User: The target is a bacterial DUF6883 domain-containing protein, and the binder is a nanobody.

Target sequence: MNAEHAVIDPKKLAAYALDSTHPTGGHKARVFESALGYNPTNADVLAARIQEGVLSAPAKVLQANNYGQTMAVDMPILGVNGETAIVRTGWMYETDALVPRLTTIFVK

Starting nanobody: QVQLVESGGGLVQVGGSLRLSCVVSGSDFSLHVTGWYRQAPGKRREMVADILRRGTTIYAGSVKGRFTISRDNAKKTSYLQMNNVKPEDTGVYYCRLALGKEYWGQGTQVTVSS

The two are predicted to dock like this:
């Protein structure tokens, strides 16, 4: 996986993965805060740690879908509270893309 | 055995400066992620700064622009330069080292007084 140029947008991370009031992702966001201390105000720290972790963790190739090839990367992520948890990240190589895009994230 | 020894803590006046050091022995320091955490009485431990594997530095929002993390691989030492300190910076500062396994120092006390 060409992880060096992986696309991680901290604003999208804050708006969806870390927003505890989000209708579909709210419970996952609450786990990020309770387990690791991440919330929208420190999404840039989480993004930087995911960027680093994806360079060193093995990717699991998943089933392709209509949009392209999907992959999962499980990585240990250090919280701002000093705790560590395994975080699953989902990635997509869209058809003909050279760079993967983060599509899902949650604490396992 | 990996050992981390923090030093440089102490009493500092509001607005002052202090430099913390963490000397590492028993490991290949250059391959590790290094960082600093702190804990104030009655509060949870919180991240202050890290240097990631590729040299990227990250900071807690409360210390950005005031604190600087650095490392000297030849001396196997991590540094935290604390400038313009505030009362809320009071706490025990812990050095952290990670390569797969995590190692923590015993901590050094920083007390900011008016």
């Amino acid at each position: 996986m060409n992880a060096e140029h992986a696309v991680i947008d901290p604003k999208k991370l804050a708006a969806y993965a870390l927003d505890s009031t989000h209708p579909t992702g709210g419970h996952k966001a609450r786990v990020f805060e309770s387990a690791l201390g991440y919330n929208p105000t420190n999404a840039d720290v989480l993004a930087a740690r995911i960027q680093e972790g994806v360079l060193s963790a093995p990717a699991k190739v998943l089933q392709a879908n209509n949009y392209g090839q999907t992959m999962a990367v499980d990585m240990p992520i250090l919280g701002v509270n000093g705790e560590t948890a395994i975080v699953r990240t989902g990635w997509m190589y869209e058809t003909d893309a050279l760079v993967p895009r983060l599509t899902t994230i949650f604490v396992k | 055995q990996v050992q981390l020894v923090e030093s440089g803590g102490g009493l500092v006046q509001v607005g002052g400066s202090l430099r913390l050091s963490c000397v590492v022995s028993g490991s290949d320091f250059s391959l590790h992620v290094t960082g600093w955490y702190r804990q104030a009485p009655g509060k949870r431990r919180e991240m202050v700064a890290d240097i990631l594997r590729r040299g990227t530095t990250i900071y807690a929002g409360s210390v950005k622009g005031r604190f600087t993390i650095s490392r000297d691989n030849a001396k196997k030492t991590s540094y935290l330069q604390m400038n313009n300190v505030k009362p809320e910076d009071t706490g025990v500062y812990y050095c952290r080292l990670a390569l797969g396994k995590e190692y923590w120092g015993q901590g050094t006390q920083v007390t900011v007084s008016s």

Where is the site?

Expert: It spans a helical stretch of the target, D44 to S56, and two strands joined by a loop, P76 to T84. All structures and binding effects here are computational predictions, with no experimental measurements. Numbering is sequential along each chain, not an antibody scheme.

The nanobody's CDR2 faces the helical stretch, where its D50 forms a salt bridge with target R49. Framework Y37 and M47 meet the strands and loop, and CDR3 reaches target L78 and T84.

User: Take that design as the template, meaning the best so far. Characterise the effect of nanobody L52->D on binding.

Expert: Predicted binding suffers badly. Leucine rests against target A48 and E52, whereas the mutant cannot be placed reliably. Aspartate probably costs nonpolar contact while putting a negative charge beside the target's glutamate.

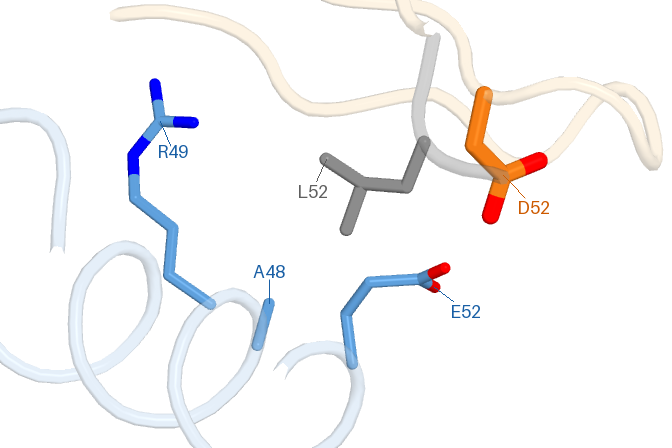
L52->D overlaid on the template's pose, with the old side chain gray, the new one orange, and target A48, R49 and E52 blue. Dashes in these pictures mark polar contacts in a single prediction; the discussion ignores those that don't recur across predictions.

User: What consequence does D50->N with L52->V have?

Expert: Binding is predicted to become much weaker, with no dependable pose. Asparagine lacks the charge that pairs with target R49, and valine has less reach toward A48 and E52. Either could be responsible.

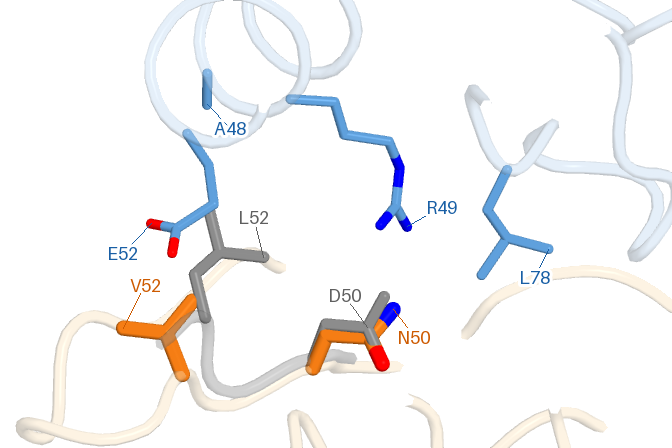
D50->N and L52->V overlaid on the template's pose, near target A48, R49, E52 and L78.

User: Is the I58->F mutant predicted to be the better binder?

Expert: No, it is predicted to be worse. This CDR2 isoleucine lies against target R49. The mutant's placement is uncertain, but an aromatic ring may be too bulky beside the helix.

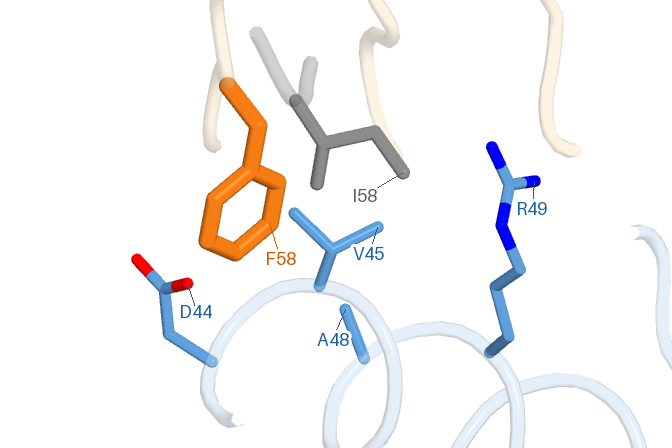
I58->F with target D44, V45, A48 and R49.

User: Rank D50->Q with L52->P against the template.

Expert: The template is predicted to bind far more strongly, and the mutant finds no convincing pose. Glutamine cannot make the salt bridge to target R49, while proline replaces leucine's contact surface and may distort CDR2. Their effects cannot be separated.

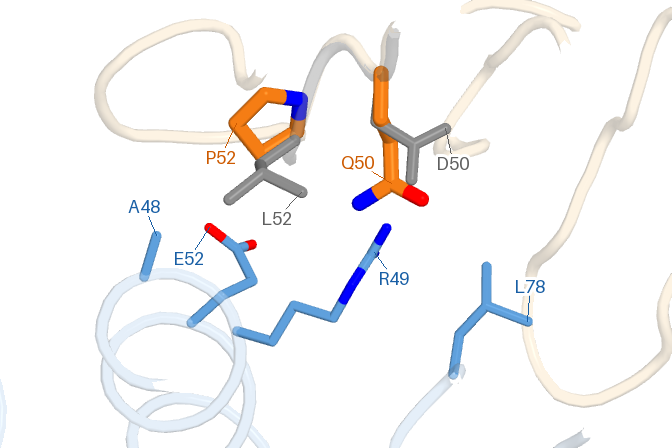
D50->Q and L52->P overlaid on the template's pose, near target A48, R49, E52 and L78.

User: Judge H32->N: does binding drop?

Expert: No, predicted binding climbs, and this mutant becomes the template. Neither residue at this CDR1 position keeps a steady contact with the target, so contacts do not explain the gain.

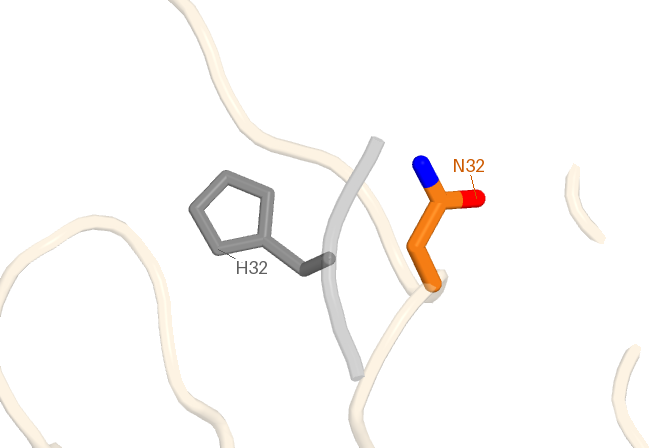
H32->N, with no target residue close enough to draw.

User: Characterise the effect of R54->S with E102->G.

Expert: Predicted binding is essentially unaltered, so the template stays. In CDR2, arginine's contact with target L55 gives way to a serine hydrogen bond with target E52. In CDR3, glutamate only grazes target L78 and T84 in this template, and glycine makes no lasting contact. Losses and gains may cancel.

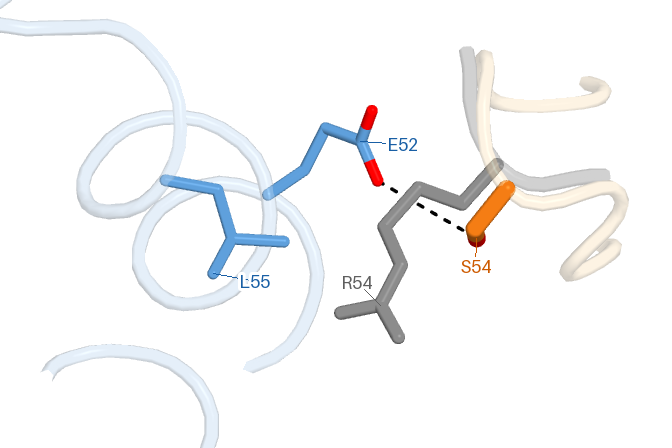
R54->S with target E52 and L55.

User: What consequence does R53->L have?

Expert: Modelled binding becomes weaker. Nanobody R53 lies against target E52, with a backbone hydrogen bond between them. Leucine hardly reaches that glutamate, and a new contact from nanobody R54 apparently cannot compensate. A wholly nonpolar side chain may be a poor neighbour for the acid.

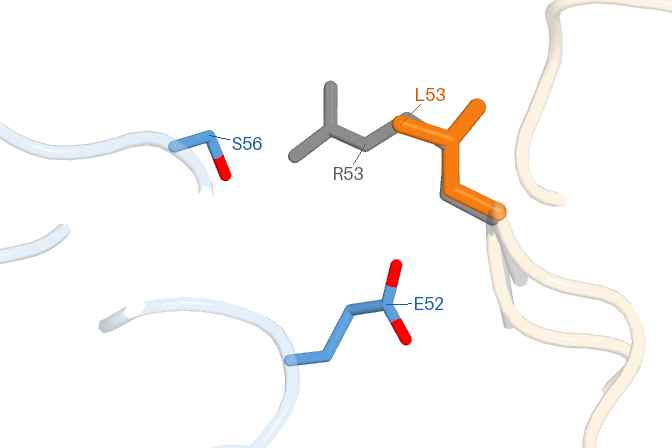
R53->L with target E52 and S56.

User: Is D50->Y with I58->Y predicted to be better?

Expert: No, far worse, with no reliable predicted pose. The salt bridge to target R49 is forfeited, and a large ring replaces an isoleucine that brushes V45, A48 and R49. Lost charge and crowding are both plausible causes.

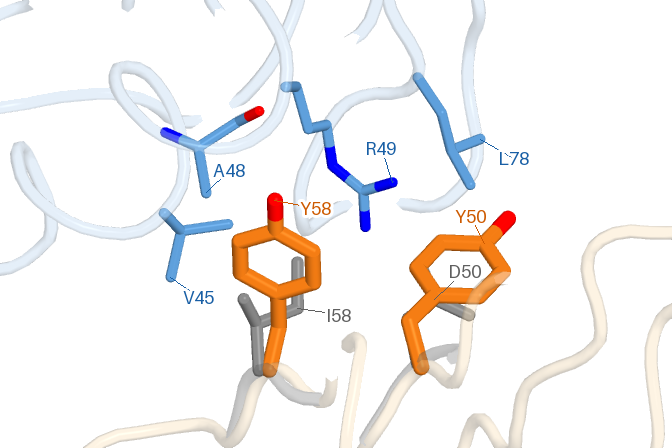
D50->Y and I58->Y overlaid on the template's pose, near target V45, A48, R49 and L78.

User: Rank D50->E with R96->F against the template.

Expert: The template is expected to bind more strongly. Glutamate retains the salt bridge to target R49, and phenylalanine in CDR3 touches target L78 as arginine does. With those contacts preserved, the cause of the decline is unclear.

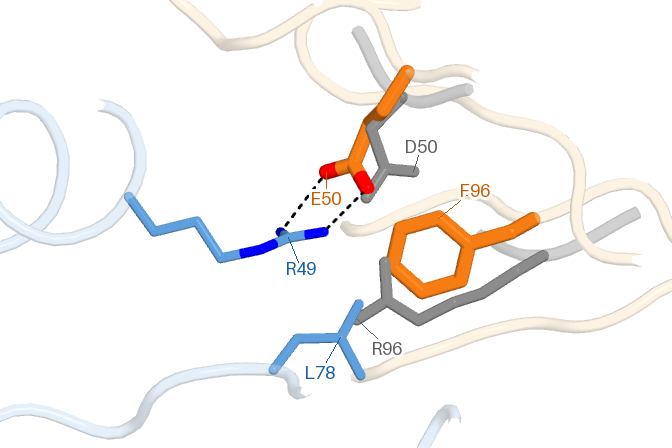
D50->E and R96->F with target R49 and L78.

User: Judge L52->N with R54->L: does binding drop?

Expert: Yes, it drops sharply in the prediction, and the pose becomes uncertain. A polar amide replaces the leucine against target A48 and E52, and the arginine against L55 goes too. Losing that leucine is a plausible cause, though this pair does not isolate it.

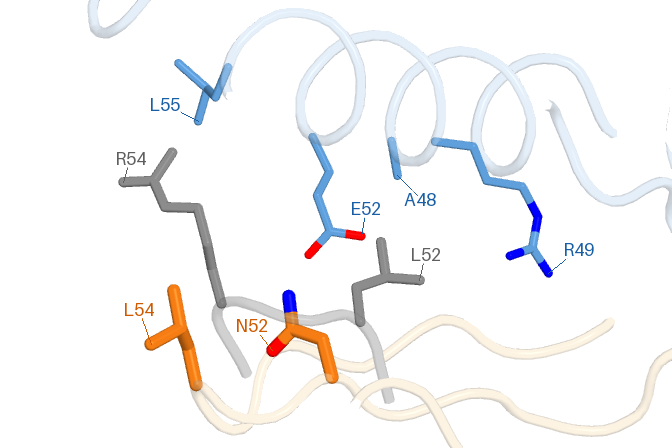
L52->N and R54->L overlaid on the template's pose, near target A48, R49, E52 and L55.

User: Characterise the effect of L52->F with Y59->T.

Expert: Predicted binding suffers severely, and no trustworthy pose emerges. Phenylalanine is nonpolar but may not fit leucine's space beside target A48 and E52. Nanobody Y59 only skims target V45, yet its replacement could also disturb CDR2.

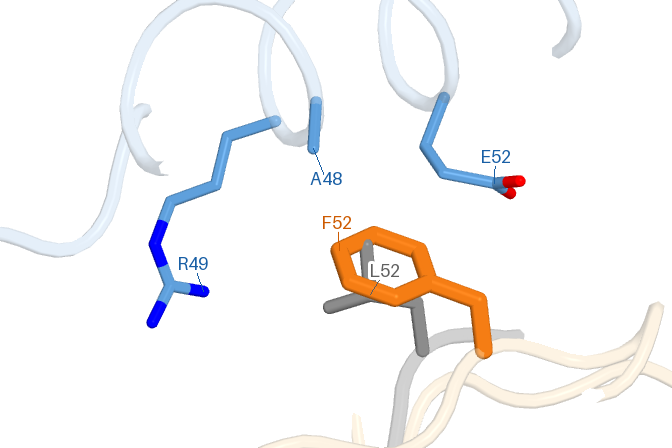
L52->F with target A48, R49 and E52.

User: What consequence does A98->G have?

Expert: Predicted binding becomes stronger, and this substitution joins H32->N in the template. Neither alanine nor glycine at this CDR3 position steadily touches the target, but contacts shift elsewhere. Nanobody V33 meets target E52, and I58 settles against V45 and A48. Nanobody L52 leaves A48, while R53 trades its backbone hydrogen bond and packing with target E52 for a salt bridge. A more flexible CDR3 may let the nanobody reseat itself.

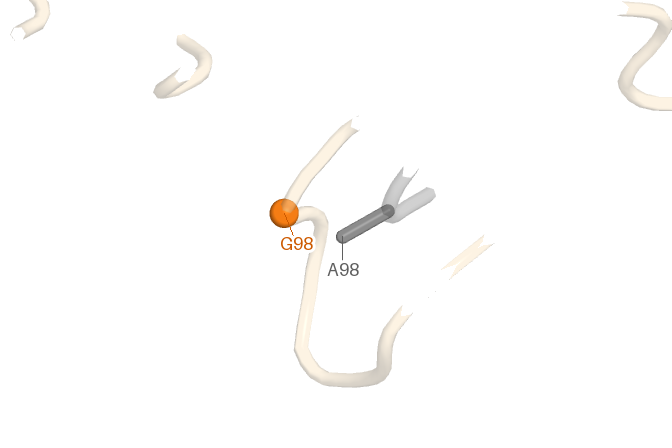
A98->G, with no target residue near enough to show.

User: Is D50->E alone predicted to be better?

Expert: No, it is predicted to be worse, although the salt bridge to target R49 survives. The nanobody loses V33's contact and R53's salt bridge with target E52, plus I58's contact with A48. It gains contacts with target A48 and L55 through L52 and R54, and recovers R53's backbone hydrogen bond. Glutamate's extra methylene may displace CDR2, suggesting that length matters as well as charge.

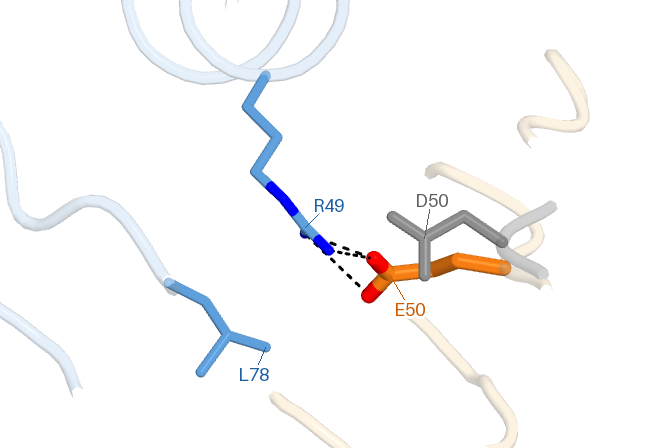
D50->E with target R49 and L78.

User: Rank T56->R against the template.

Expert: They look equivalent in predicted binding, so threonine stays. It has no steady target contact, and arginine only brushes target A48 and Q51, probably too lightly to matter.

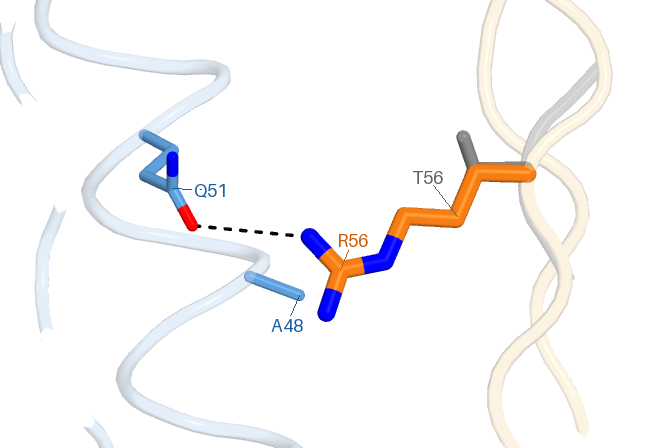
T56->R with target A48 and Q51.

User: Judge D50->A: does binding drop?

Expert: Yes, predicted binding drops steeply, leaving no dependable pose. Alanine removes the carboxylate that pairs with target R49 without adding bulk. As a lone substitution, it is the clearest sign that this salt bridge anchors the interface.

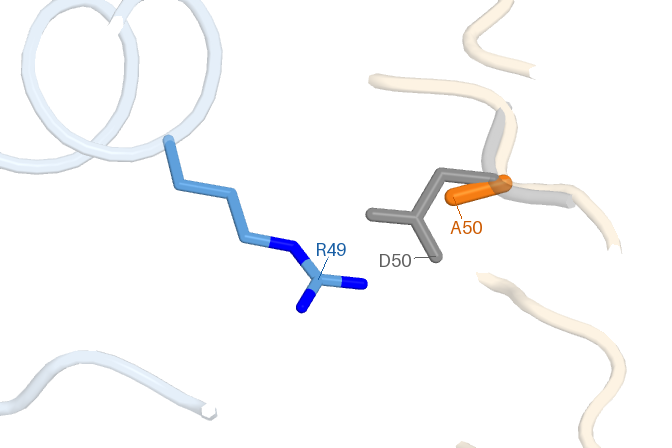
D50->A overlaid on the template's pose, beside target R49.

User: Characterise the effect of R53->Y.

Expert: Predicted binding is about unaltered, and the template stays. The salt bridge to target E52 gives way to packing and a backbone hydrogen bond. Nanobody R54 gains contacts with target E52 and L55, and Y37 touches N81 but loses a hydrogen bond to R49. Nanobody V33 and I58 lose contact with target E52 and V45, respectively. Positive charge at position 53 therefore seems dispensable.

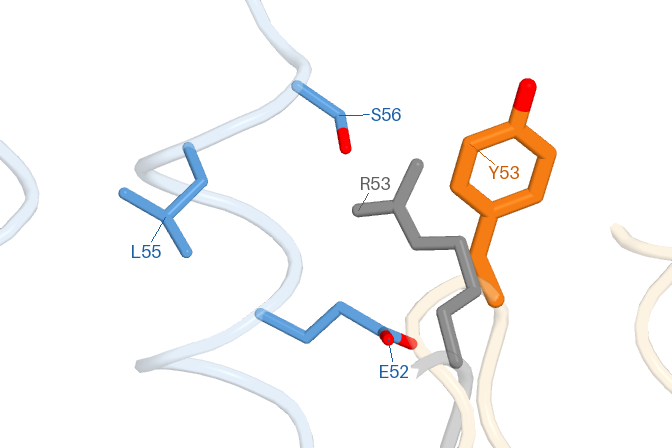
R53->Y with target E52, L55 and S56.

User: What consequence does R53->K have?

Expert: Virtually none; predicted binding is unchanged, so arginine stays. Lysine also swaps the salt bridge for packing and a backbone hydrogen bond with target E52. Nanobody L52 and W104 gain contact with target A48 and G82, while V33 and I58 lose helix contacts. Unlike leucine, both lysine and tyrosine stay close to the glutamate, which may explain why they are tolerated.

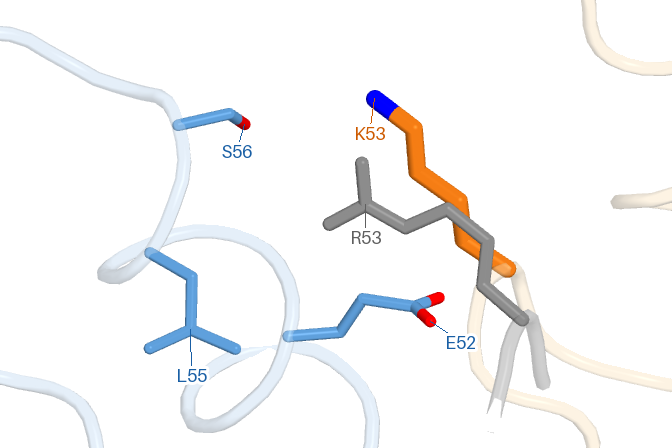
R53->K with target E52, L55 and S56.

User: Is V33->Q with I58->V predicted to be better?

Expert: Yes, it is predicted to be better, and both substitutions enter the template. In CDR1, glutamine hydrogen-bonds to target E52, which valine only touches. At position 58, the smaller valine keeps contact with target V45 but releases A48, which nanobody L52 regains. Nanobody R53 returns from a salt bridge to a backbone hydrogen bond, Y37 exchanges its bond to target R49 for contact with N81, and E102 leaves target L78. An amide donor suits a glutamate, but neither substitution can be credited alone.

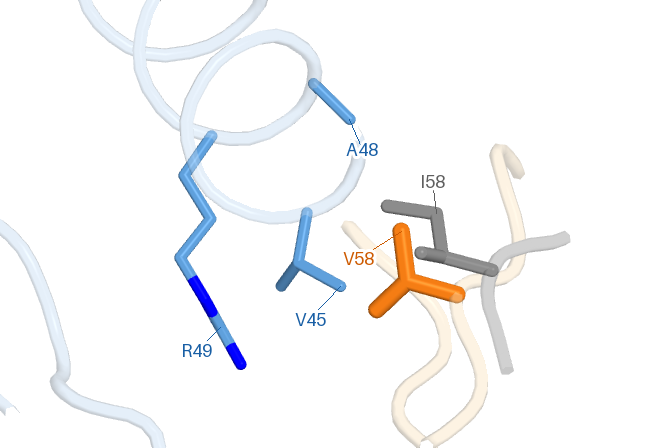
I58->V with target V45, A48 and R49.

User: Rank L52->H against the template.

Expert: The template is predicted to bind far more strongly. Histidine still touches target E52 but loses A48. Nanobody Q33, R53 and R54 all lose hydrogen bonds to that glutamate, despite a new R54 salt bridge to it and a Y37 hydrogen bond to target R49. The flat, polar ring probably fits poorly and unsettles its neighbours.

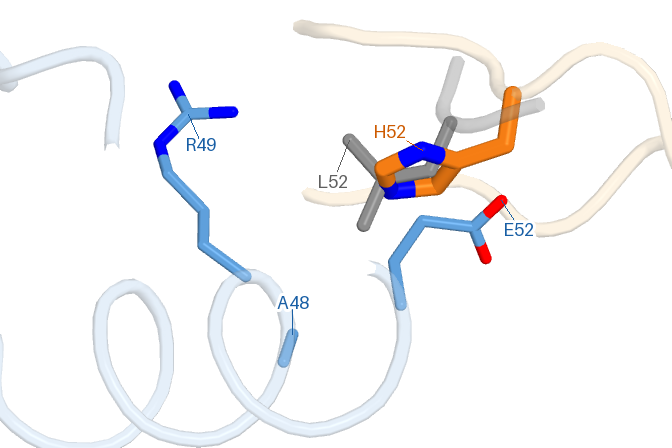
L52->H with target A48, R49 and E52.

User: Which design is best overall?

Expert: The one carrying H32->N, V33->Q, I58->V and A98->G. Its predicted binding is far better than the start's, and its interface is modelled with confidence.

Final nanobody: QVQLVESGGGLVQVGGSLRLSCVVSGSDFSLNQTGWYRQAPGKRREMVADILRRGTTVYAGSVKGRFTISRDNAKKTSYLQMNNVKPEDTGVYYCRLGLGKEYWGQGTQVTVSS

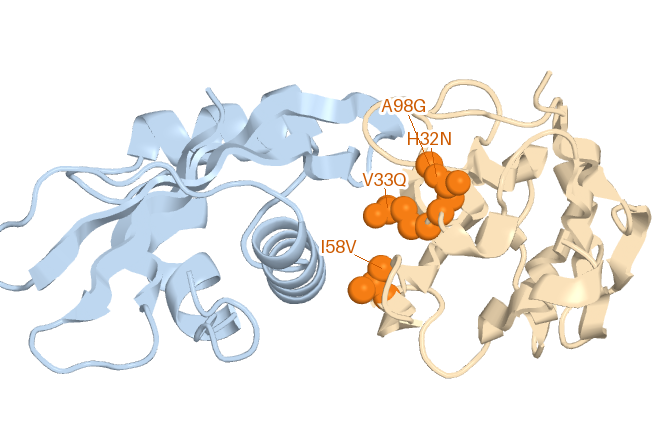
The whole final complex, with the target pale blue, the nanobody pale orange, and side chains that differ from the start as orange spheres.

User: What does this target want from a binder?

Expert: Along the helix, the predictions favor a short acid at nanobody position 50 to pair with target R49, and leucine at 52 against target A48 and E52. The target's glutamate takes hydrogen bonds from nanobody Q33 and through backbone contacts with positions 53 and 54. Arginine, lysine and tyrosine all serve at 53. A modest aliphatic residue at 58 suits target V45, and asparagine at 32 and glycine at 98 seem to help indirectly.

The final model also has nanobody Y37 and M47 hydrogen-bonding to the backbone of target G79 and V80, K64 pairing with D44, and W104 against G82. From CDR3, R96 and L99 cover target L78, and E102 hydrogen-bonds to T84. Most of these positions are never varied, so their side-chain preferences remain open.

The predictions argue against neutralising or lengthening nanobody D50, replacing L52, or placing leucine at 53 or an aromatic ring at 58.